Client: A glutamate on one of the target's helices is touched by four residues of my nanobody. The target is a winged helix-turn-helix domain-containing protein from Halomarina.

Target sequence: MDADWMSRPADDQILEALREHGALTPKTMGEHIGITNNYAGERARMLSKYGLVNRVARGVYMISGDGRAWLDEDLDASTLKPADDE

Starting nanobody: QVQLQESGGGLVQAGGSLRLSCAASGITDVIYGWAWYRQTPGKQRERIAIIRMFGKGEYVDSVKGRFTISRDDAKNTMYLQMNSLIPEDTAVYYCNLRLILKNGREHFWGRGTQVTVSS

The two are predicted to dock like this:
């Protein structure tokens, strides 16, 4: 279930784009990896929900430490839990 | 199936240069990246260079400034330019291809090519 929440290859591509380029918006994510702004936004919100990216401003995302670990195959995504809004 | 073919190895004098190539065929998935590993007898394979989908090459300290990894996605080929070779670079060099599959990234390996640096 939790690992099933990932969308491959888009999630890999977004995380690598963030690692290489720093903070990005869904628009610039989409330009780097060839997907729509809306889909990049959907994936960025999902990655943030599971802690692989941090939203550092409205519509601006950066890769987290867990995101780097996942890209380096040091983290099992099936162990991640979605963040609950308080 | 994915097949990898390394080329460009051989015998070279210290101070010399070689260019390794790794050509891939049978790719049906997105390439995450490529890496070069090397191995001397009795030791584990060591990753010496990696290039991912957006980044520049990353290197272990022992080869920084001397080796350059690159990729040509149009040809499904990766390269390693090796300059200022020293006898300690003598090893079997392995191509590593990493593909993004829905259930994880998968590694594919070449058969290896020998590089021998004589003093």
């Amino acid at each position: 279930m939790d690992a099933d929440w990932m969308s491959r290859p888009a999630d890999d591509q977004i995380l690598e784009a963030l690692r290489e380029h720093g903070a990005l918006t869904p628009k610039t994510m989409g330009e780097h990896i060839g997907i729509t702004n809306n889909y990049a936004g959907e994936r960025a919100r999902m990655l943030s929900k599971y802690g692989l990216v941090n939203r550092v401003a409205r519509g601006v995302y950066m890769i987290s430490g867990d995101g780097r670990a996942w890209l380096d195959e040091d983290l099992d995504a099936s162990t991640l839990k979605p963040a609950d809004d308080e | 199936q994915v097949q990898l073919q390394e080329s460009g190895g051989g015998l070279v004098q210290a101070g010399g240069s070689l260019r390794l190539s790794c050509a891939a065929s049978g790719i049906t998935d997105v390439i995450y990246g490529w890496a070069w590993y090397r191995q001397t007898p009795g030791k584990q394979r060591e990753r010496i260079a990696i290039i991912r989908m957006f980044g520049k090459g990353e290197y272990v300290d022992s080869v920084k400034g001397r080796f350059t990894i690159s990729r040509d996605d149009a040809k499904n080929t990766m390269y390693l330019q090796m300059n200022s070779l020293i006898p300690e670079d003598t090893a079997v060099y392995y191509c590593n291809l990493r593909l993004i599959l829905k259930n994880g990234r998968e590694h594919f390996w070449g058969r290896g090519t020998q590089v021998t640096v004589s003093s």

Consultant: That is E16, numbering each chain sequentially rather than by an antibody scheme. The binder's CDR2 loop lies against its helix, CDR1 touches the target's P9, E16 and R19, and CDR3 reaches from R8 across to E73. All structures here are computed, and every binding verdict is a prediction from a modelled interface, not a measurement.

Client: What do M53I, F54L and K56Y do together in CDR2?

Consultant: The modelled interface improves. The pose shifts, and I53 lies against the target's D12 and Q13, where methionine met Q13 and E16. L54 keeps phenylalanine's contacts with E16, A17 and I33, trading E20 and H32 for Q13. Both backbones now hydrogen-bond to E16. Lysine only grazed the target's E20, whereas Y56 rests on E16 and E20 and hydrogen-bonds to H21. The binder's Y32 also switches to E73, and its E58 pairs with R19. No substitution can be credited alone, and all three carry forward as the best design so far.

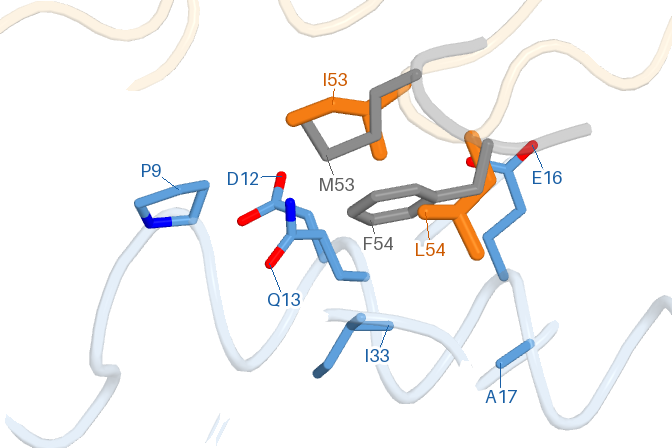
F54L and M53I near the target's Q13, E16 and I33, with the old binder overlaid on the new pose (old side chains gray, new orange, target blue). Throughout, dashed lines are the polar contacts of just the one model drawn; the text goes by what most predictions agree on, which may be fewer bonds.

Client: What about N103W, in CDR3?

Consultant: Predicted binding is essentially unchanged, so asparagine stays. Both side chains merely brush the target's M1 and D2, and the large ring finds nothing more.

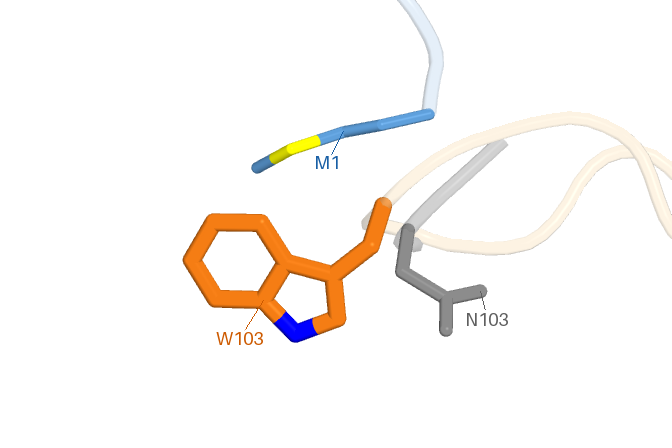
N103W beside the target's M1.

Client: And G55R, in CDR2?

Consultant: It ranks far worse. Glycine skimmed the target's E16, while arginine makes no lasting contact. The binder's R52 and R105 gain salt bridges, but Y32 leaves E73 and I53 leaves D12. The loop may need glycine's flexibility.

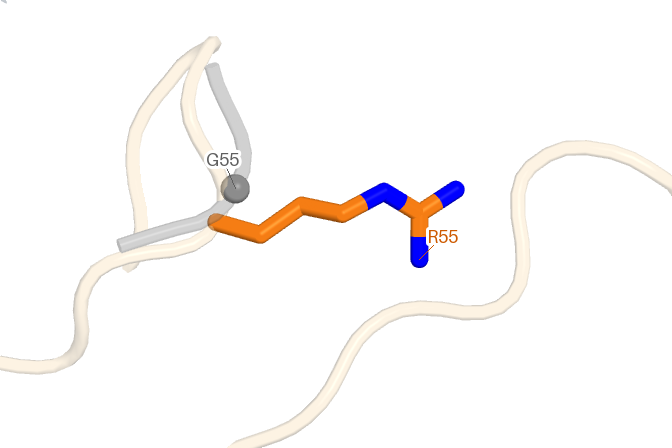
G55R, with no target residue close enough to draw.

Client: How does I53R fare?

Consultant: It is predicted to destabilize the complex severely, leaving no reliable pose. Isoleucine fitted against the target's D12 and Q13. Despite the acids nearby, this spot seems to suit compact packing over a long, charged chain.

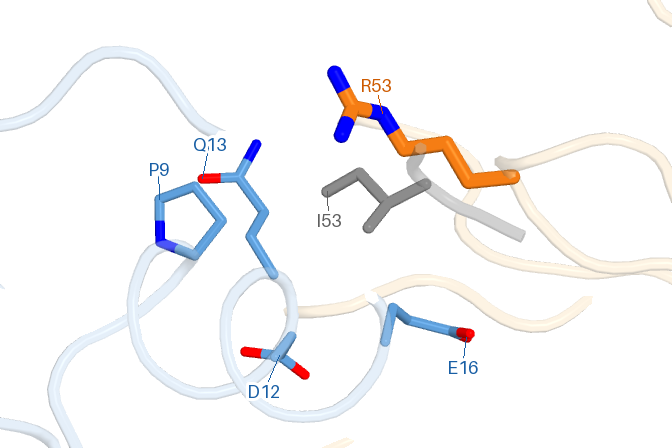
I53R by the target's P9, D12, Q13 and E16.

Client: Suppose I combine Y32V in CDR1 with L54V and Y56W?

Consultant: That candidate scores far below the best design so far and cannot be placed confidently. It removes the tyrosine hydroxyls from the positions that bonded to the target's E73 and H21, and shortens the leucine reaching I33. Their separate effects are unknown.

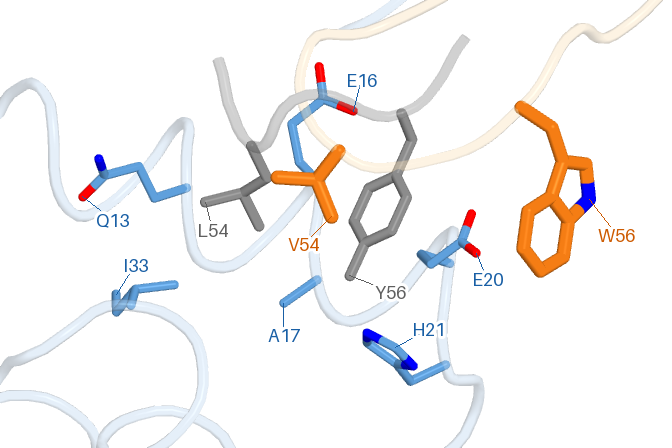
L54V and Y56W near the target's E16, A17, H21 and I33.

Client: What about I53M and Y56S, with R98Q in CDR3?

Consultant: The modelled interface deteriorates and the pose moves. Methionine loses the target's D12 and the backbone bond to E16. Serine hardly reaches E20 and gives up H21, while neutral glutamine cannot keep arginine's salt bridge to E73. Any of these losses could contribute.

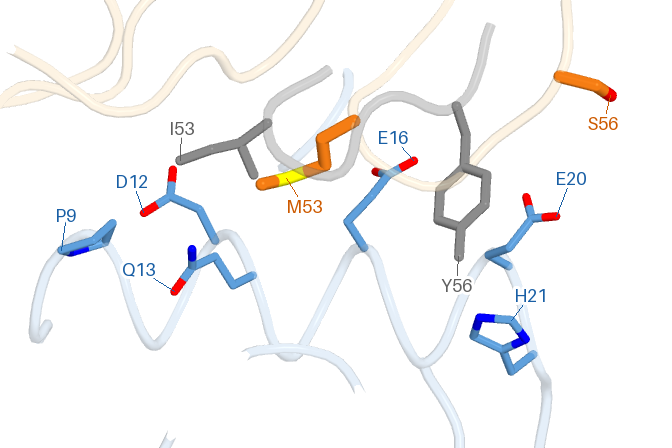
I53M and Y56S along the target's D12, Q13, E16, E20 and H21.

Client: What if L54F alone restores the original residue?

Consultant: Predicted binding is sharply reduced, with no trustworthy pose. Leucine sat among the target's Q13, E16, A17 and I33. Phenylalanine was accommodated in the starting design, so I infer that its ring is a poor match for the altered loop and pose.

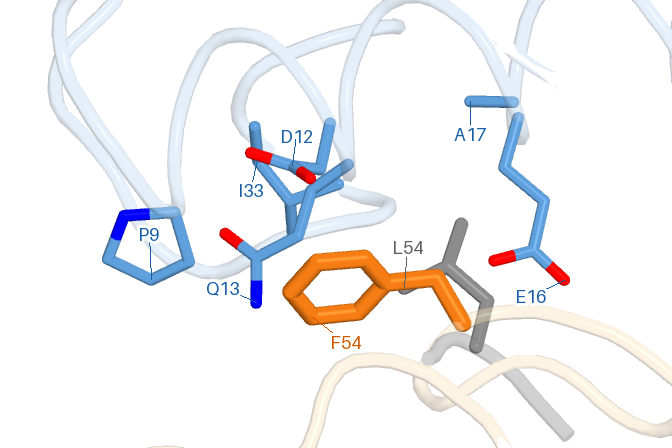
L54F overlaid on the earlier pose, by the target's Q13, E16, A17 and I33.

Client: And L54Y and Y56H, plus I100G in CDR3?

Consultant: They rank far worse, and the docking is uncertain. Position 54 again gets a ring, a smaller side chain replaces the tyrosine spanning the target's E16 to H21, and glycine removes the one covering R8 and P9. The causes cannot be separated.

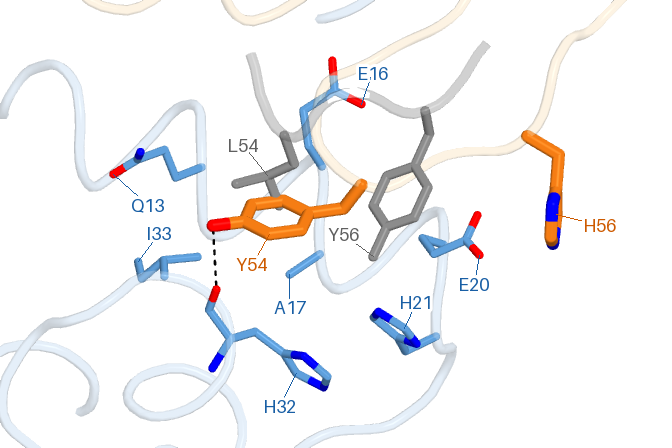
L54Y and Y56H near the target's E16, E20, H21 and I33.

Client: What does R105S do in CDR3?

Consultant: It is predicted to destabilize the complex greatly, and no dependable pose emerges. Arginine lay along the target's W70 and E73 and hydrogen-bonded to the W70 backbone. Serine probably lacks the reach, even though it removes a positive charge near the target's R8.

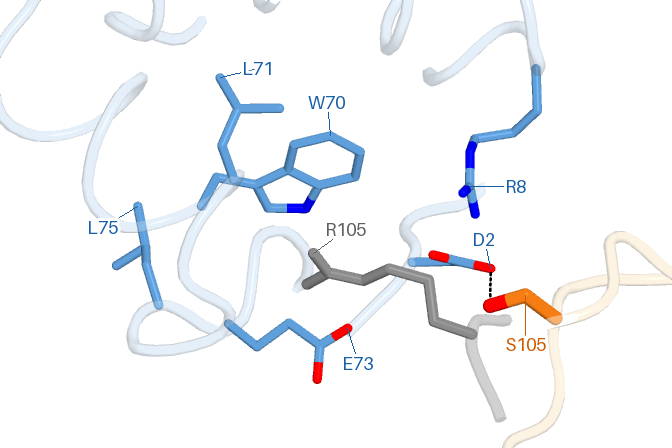
R105S near the target's R8, W70, L71 and E73.

Client: How about N103F?

Consultant: It ranks about level and is not kept. Asparagine's faint touch on the target's M1 and D2 disappears, while the binder's I53 picks up P9. Position 103 looks peripheral.

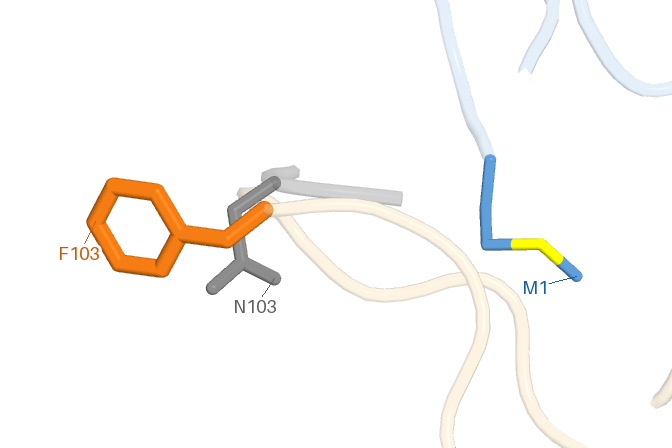
N103F beside the target's M1.

Client: What about R52L and E58Y in CDR2, with R105M?

Consultant: The modelled interface deteriorates badly, leaving no credible pose. The binder's R52 formed a salt bridge with the target's D72, its E58 paired with R19, and its R105 bonded to the W70 backbone. Uncharged replacements plausibly forfeit these links, though their shares are unclear.

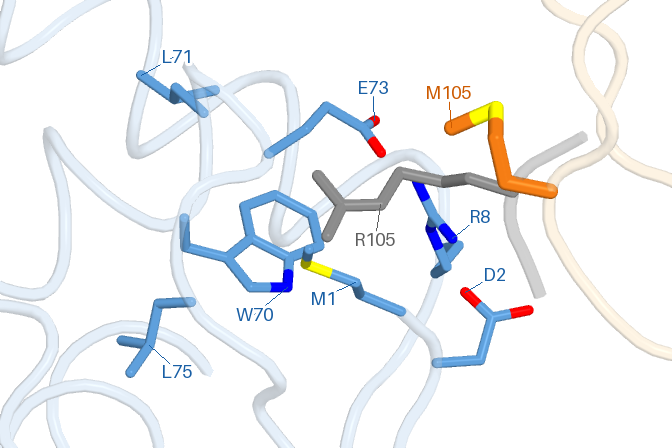
R105M near the target's R8, W70, L71 and E73.

Client: And R52H by itself?

Consultant: It scores far lower, without a convincing pose. Arginine rested on the target's E16 and bridged to D72, despite the like-charged R19 nearby. Histidine is shorter and mostly neutral, so it probably cannot hold that bridge.

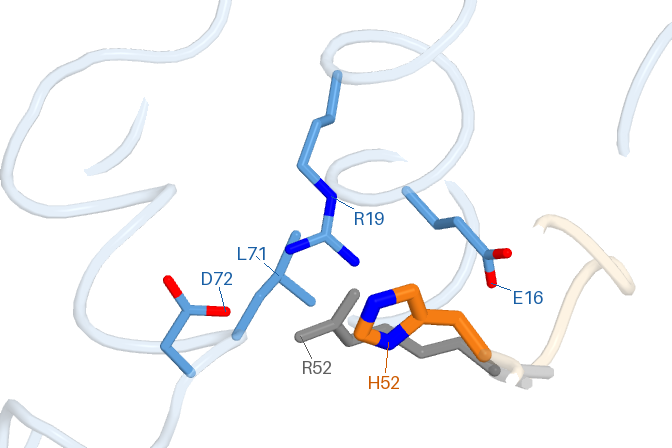
R52H among the target's E16, R19, L71 and D72.

Client: What happens with Y56S, plus R98V and H107K in CDR3?

Consultant: Predicted binding is greatly reduced, and the placement is unreliable. The candidate drops the ring covering the target's E16 and E20 and changes two partners of E73, the salt-bridging arginine and the hydrogen-bonding histidine. It cannot show which matters most.

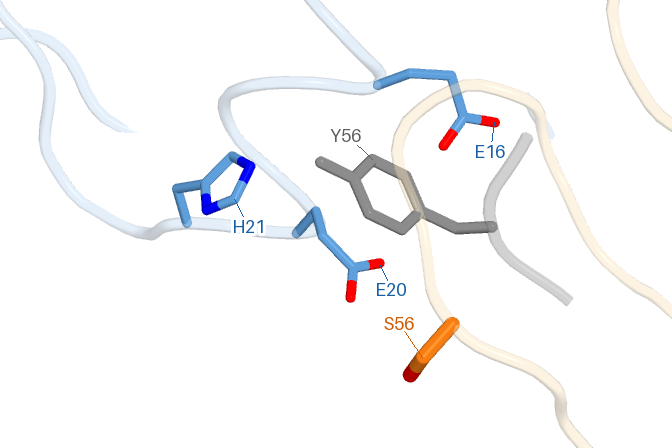
Y56S by the target's E16, E20 and H21.

Client: And H107K alone?

Consultant: That ranks far worse too. Histidine both leaned on the target's E73 and hydrogen-bonded to it, while lysine offers a salt bridge without the packing. The ring's fit may count for more than charge, particularly as the binder's R98 already pairs with E73.

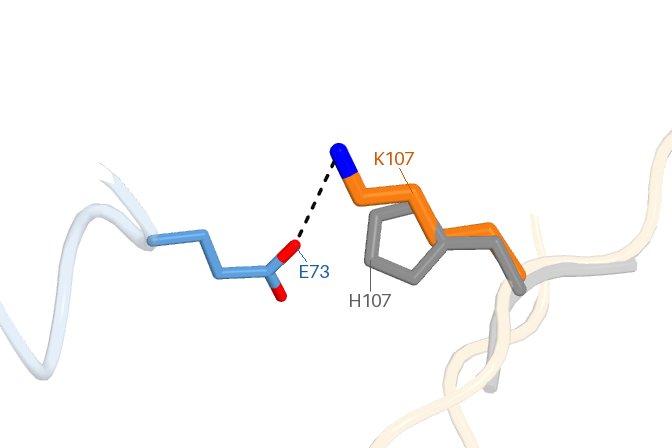
H107K beside the target's E73.

Client: What does Y32A do?

Consultant: Predicted binding stays about the same, and tyrosine is retained. Alanine loses the packing and hydrogen bond with the target's E73, while the binder's R105 trades its W70 backbone bond for a salt bridge to D12. Either that compensates or the tyrosine contributes little.

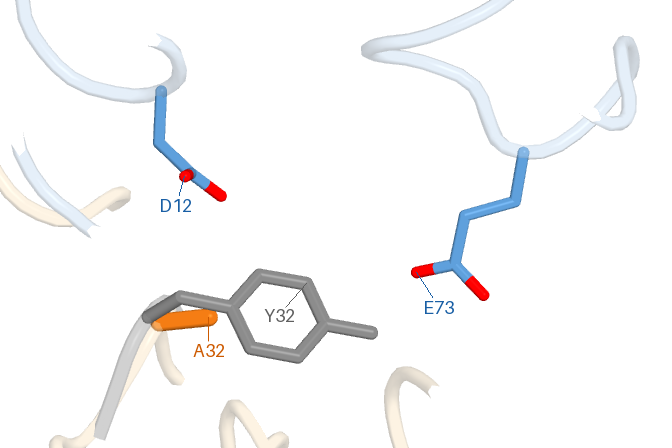
Y32A near the target's D12 and E73.

Client: How do R52S, I53N and L54R fare together?

Consultant: They are predicted to destabilize the complex heavily, with the pose left unresolved. Serine cannot form the salt bridge to the target's D72, and polar side chains replace two hydrophobic ones lying along the helix. Each is a plausible cost.

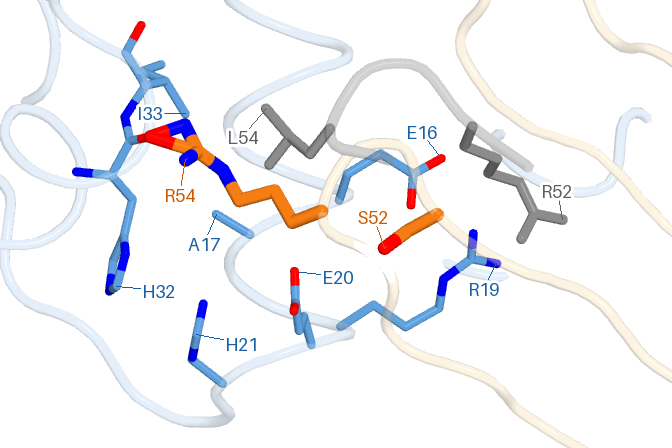
L54R and R52S near the target's E16, A17, R19 and I33.

Client: And L54W?

Consultant: It scores far below the best design so far and yields no firm pose. Tryptophan is probably too bulky for leucine's place by the target's A17 and I33, consistent with phenylalanine's result.

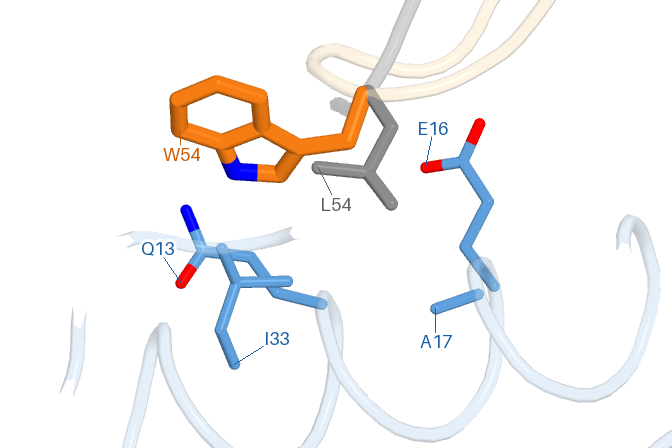
L54W overlaid on the earlier pose, by the target's Q13, E16, A17 and I33.

Client: What about L101K, in CDR3?

Consultant: Predicted binding is improved, making this the best design so far. Neither leucine nor lysine touches the target consistently. The binder's I53 gains P9, but it also did so with N103F and H107K, so the contacts don't explain the gain. Lysine might simply complement an acidic target from a distance.

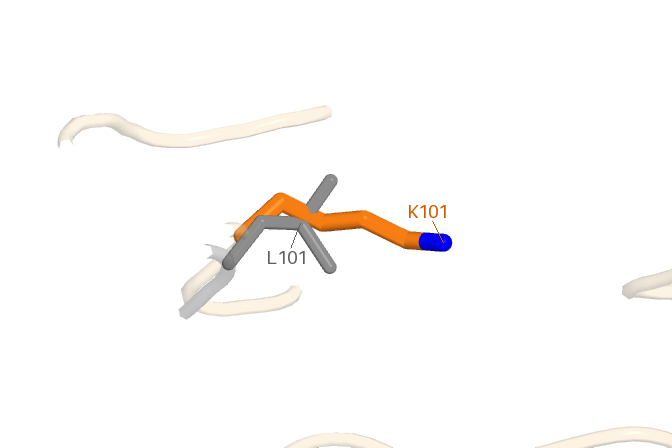
L101K, with no target residue within drawing range.

Client: On that background, what do I53M, Y56K and N103R do?

Consultant: The modelled interface deteriorates sharply. Methionine loses the target's P9 and the backbone bond to E16. Lysine keeps E20 but not tyrosine's contacts with E16 and H21, and arginine, like asparagine, only grazes D2. The weakened CDR2 contacts are a likely cause, though not an isolated one.

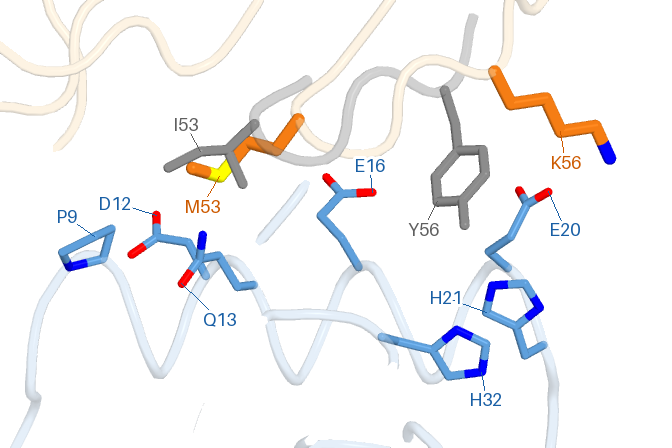
I53M and Y56K along the target's P9, Q13, E16, E20 and H21.

Client: Which design is best overall?

Consultant: The one carrying M53I, F54L, K56Y and L101K. It ranks far better than the start, with a confidently predicted interface.

Final nanobody: QVQLQESGGGLVQAGGSLRLSCAASGITDVIYGWAWYRQTPGKQRERIAIIRILGYGEYVDSVKGRFTISRDDAKNTMYLQMNSLIPEDTAVYYCNLRLIKKNGREHFWGRGTQVTVSS

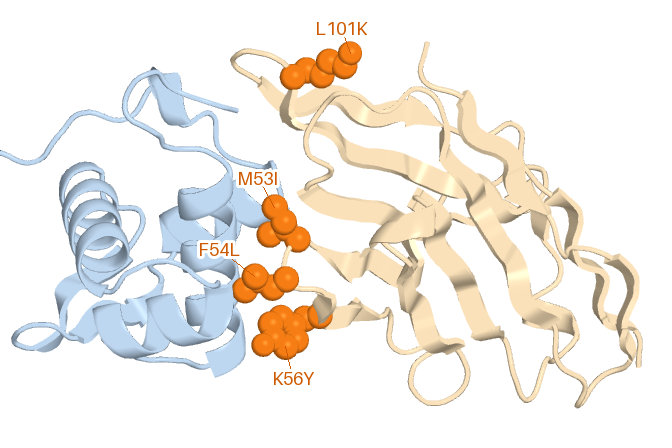
The whole final complex, with the target pale blue, the binder pale orange and side chains changed from the start as orange spheres.

Client: So what does this target want from a binder?

Consultant: The predictions favor a close-fitting CDR2 along the E16 helix. That means compact hydrophobic side chains at binder positions 53 and 54, isoleucine and leucine here, then glycine at 55. Tyrosine at 56 reaches the target's H21, although it is only ever changed alongside other positions.

Around that patch, they favor the binder's R52 for the target's D72, R105 for W70, and H107 for E73. The binder's E58, R98 and I100 also make contacts, but are not tested singly. Position 101 prefers lysine to leucine, while 32 and 103 tolerate the single substitutions tried.

Avoid aromatic rings at 54 in this pose, shorter replacements for the arginines at 52 and 105, and adding positive charge just because the target is acidic. Arginine at 53 or 55 and lysine at 107 all greatly reduce predicted binding.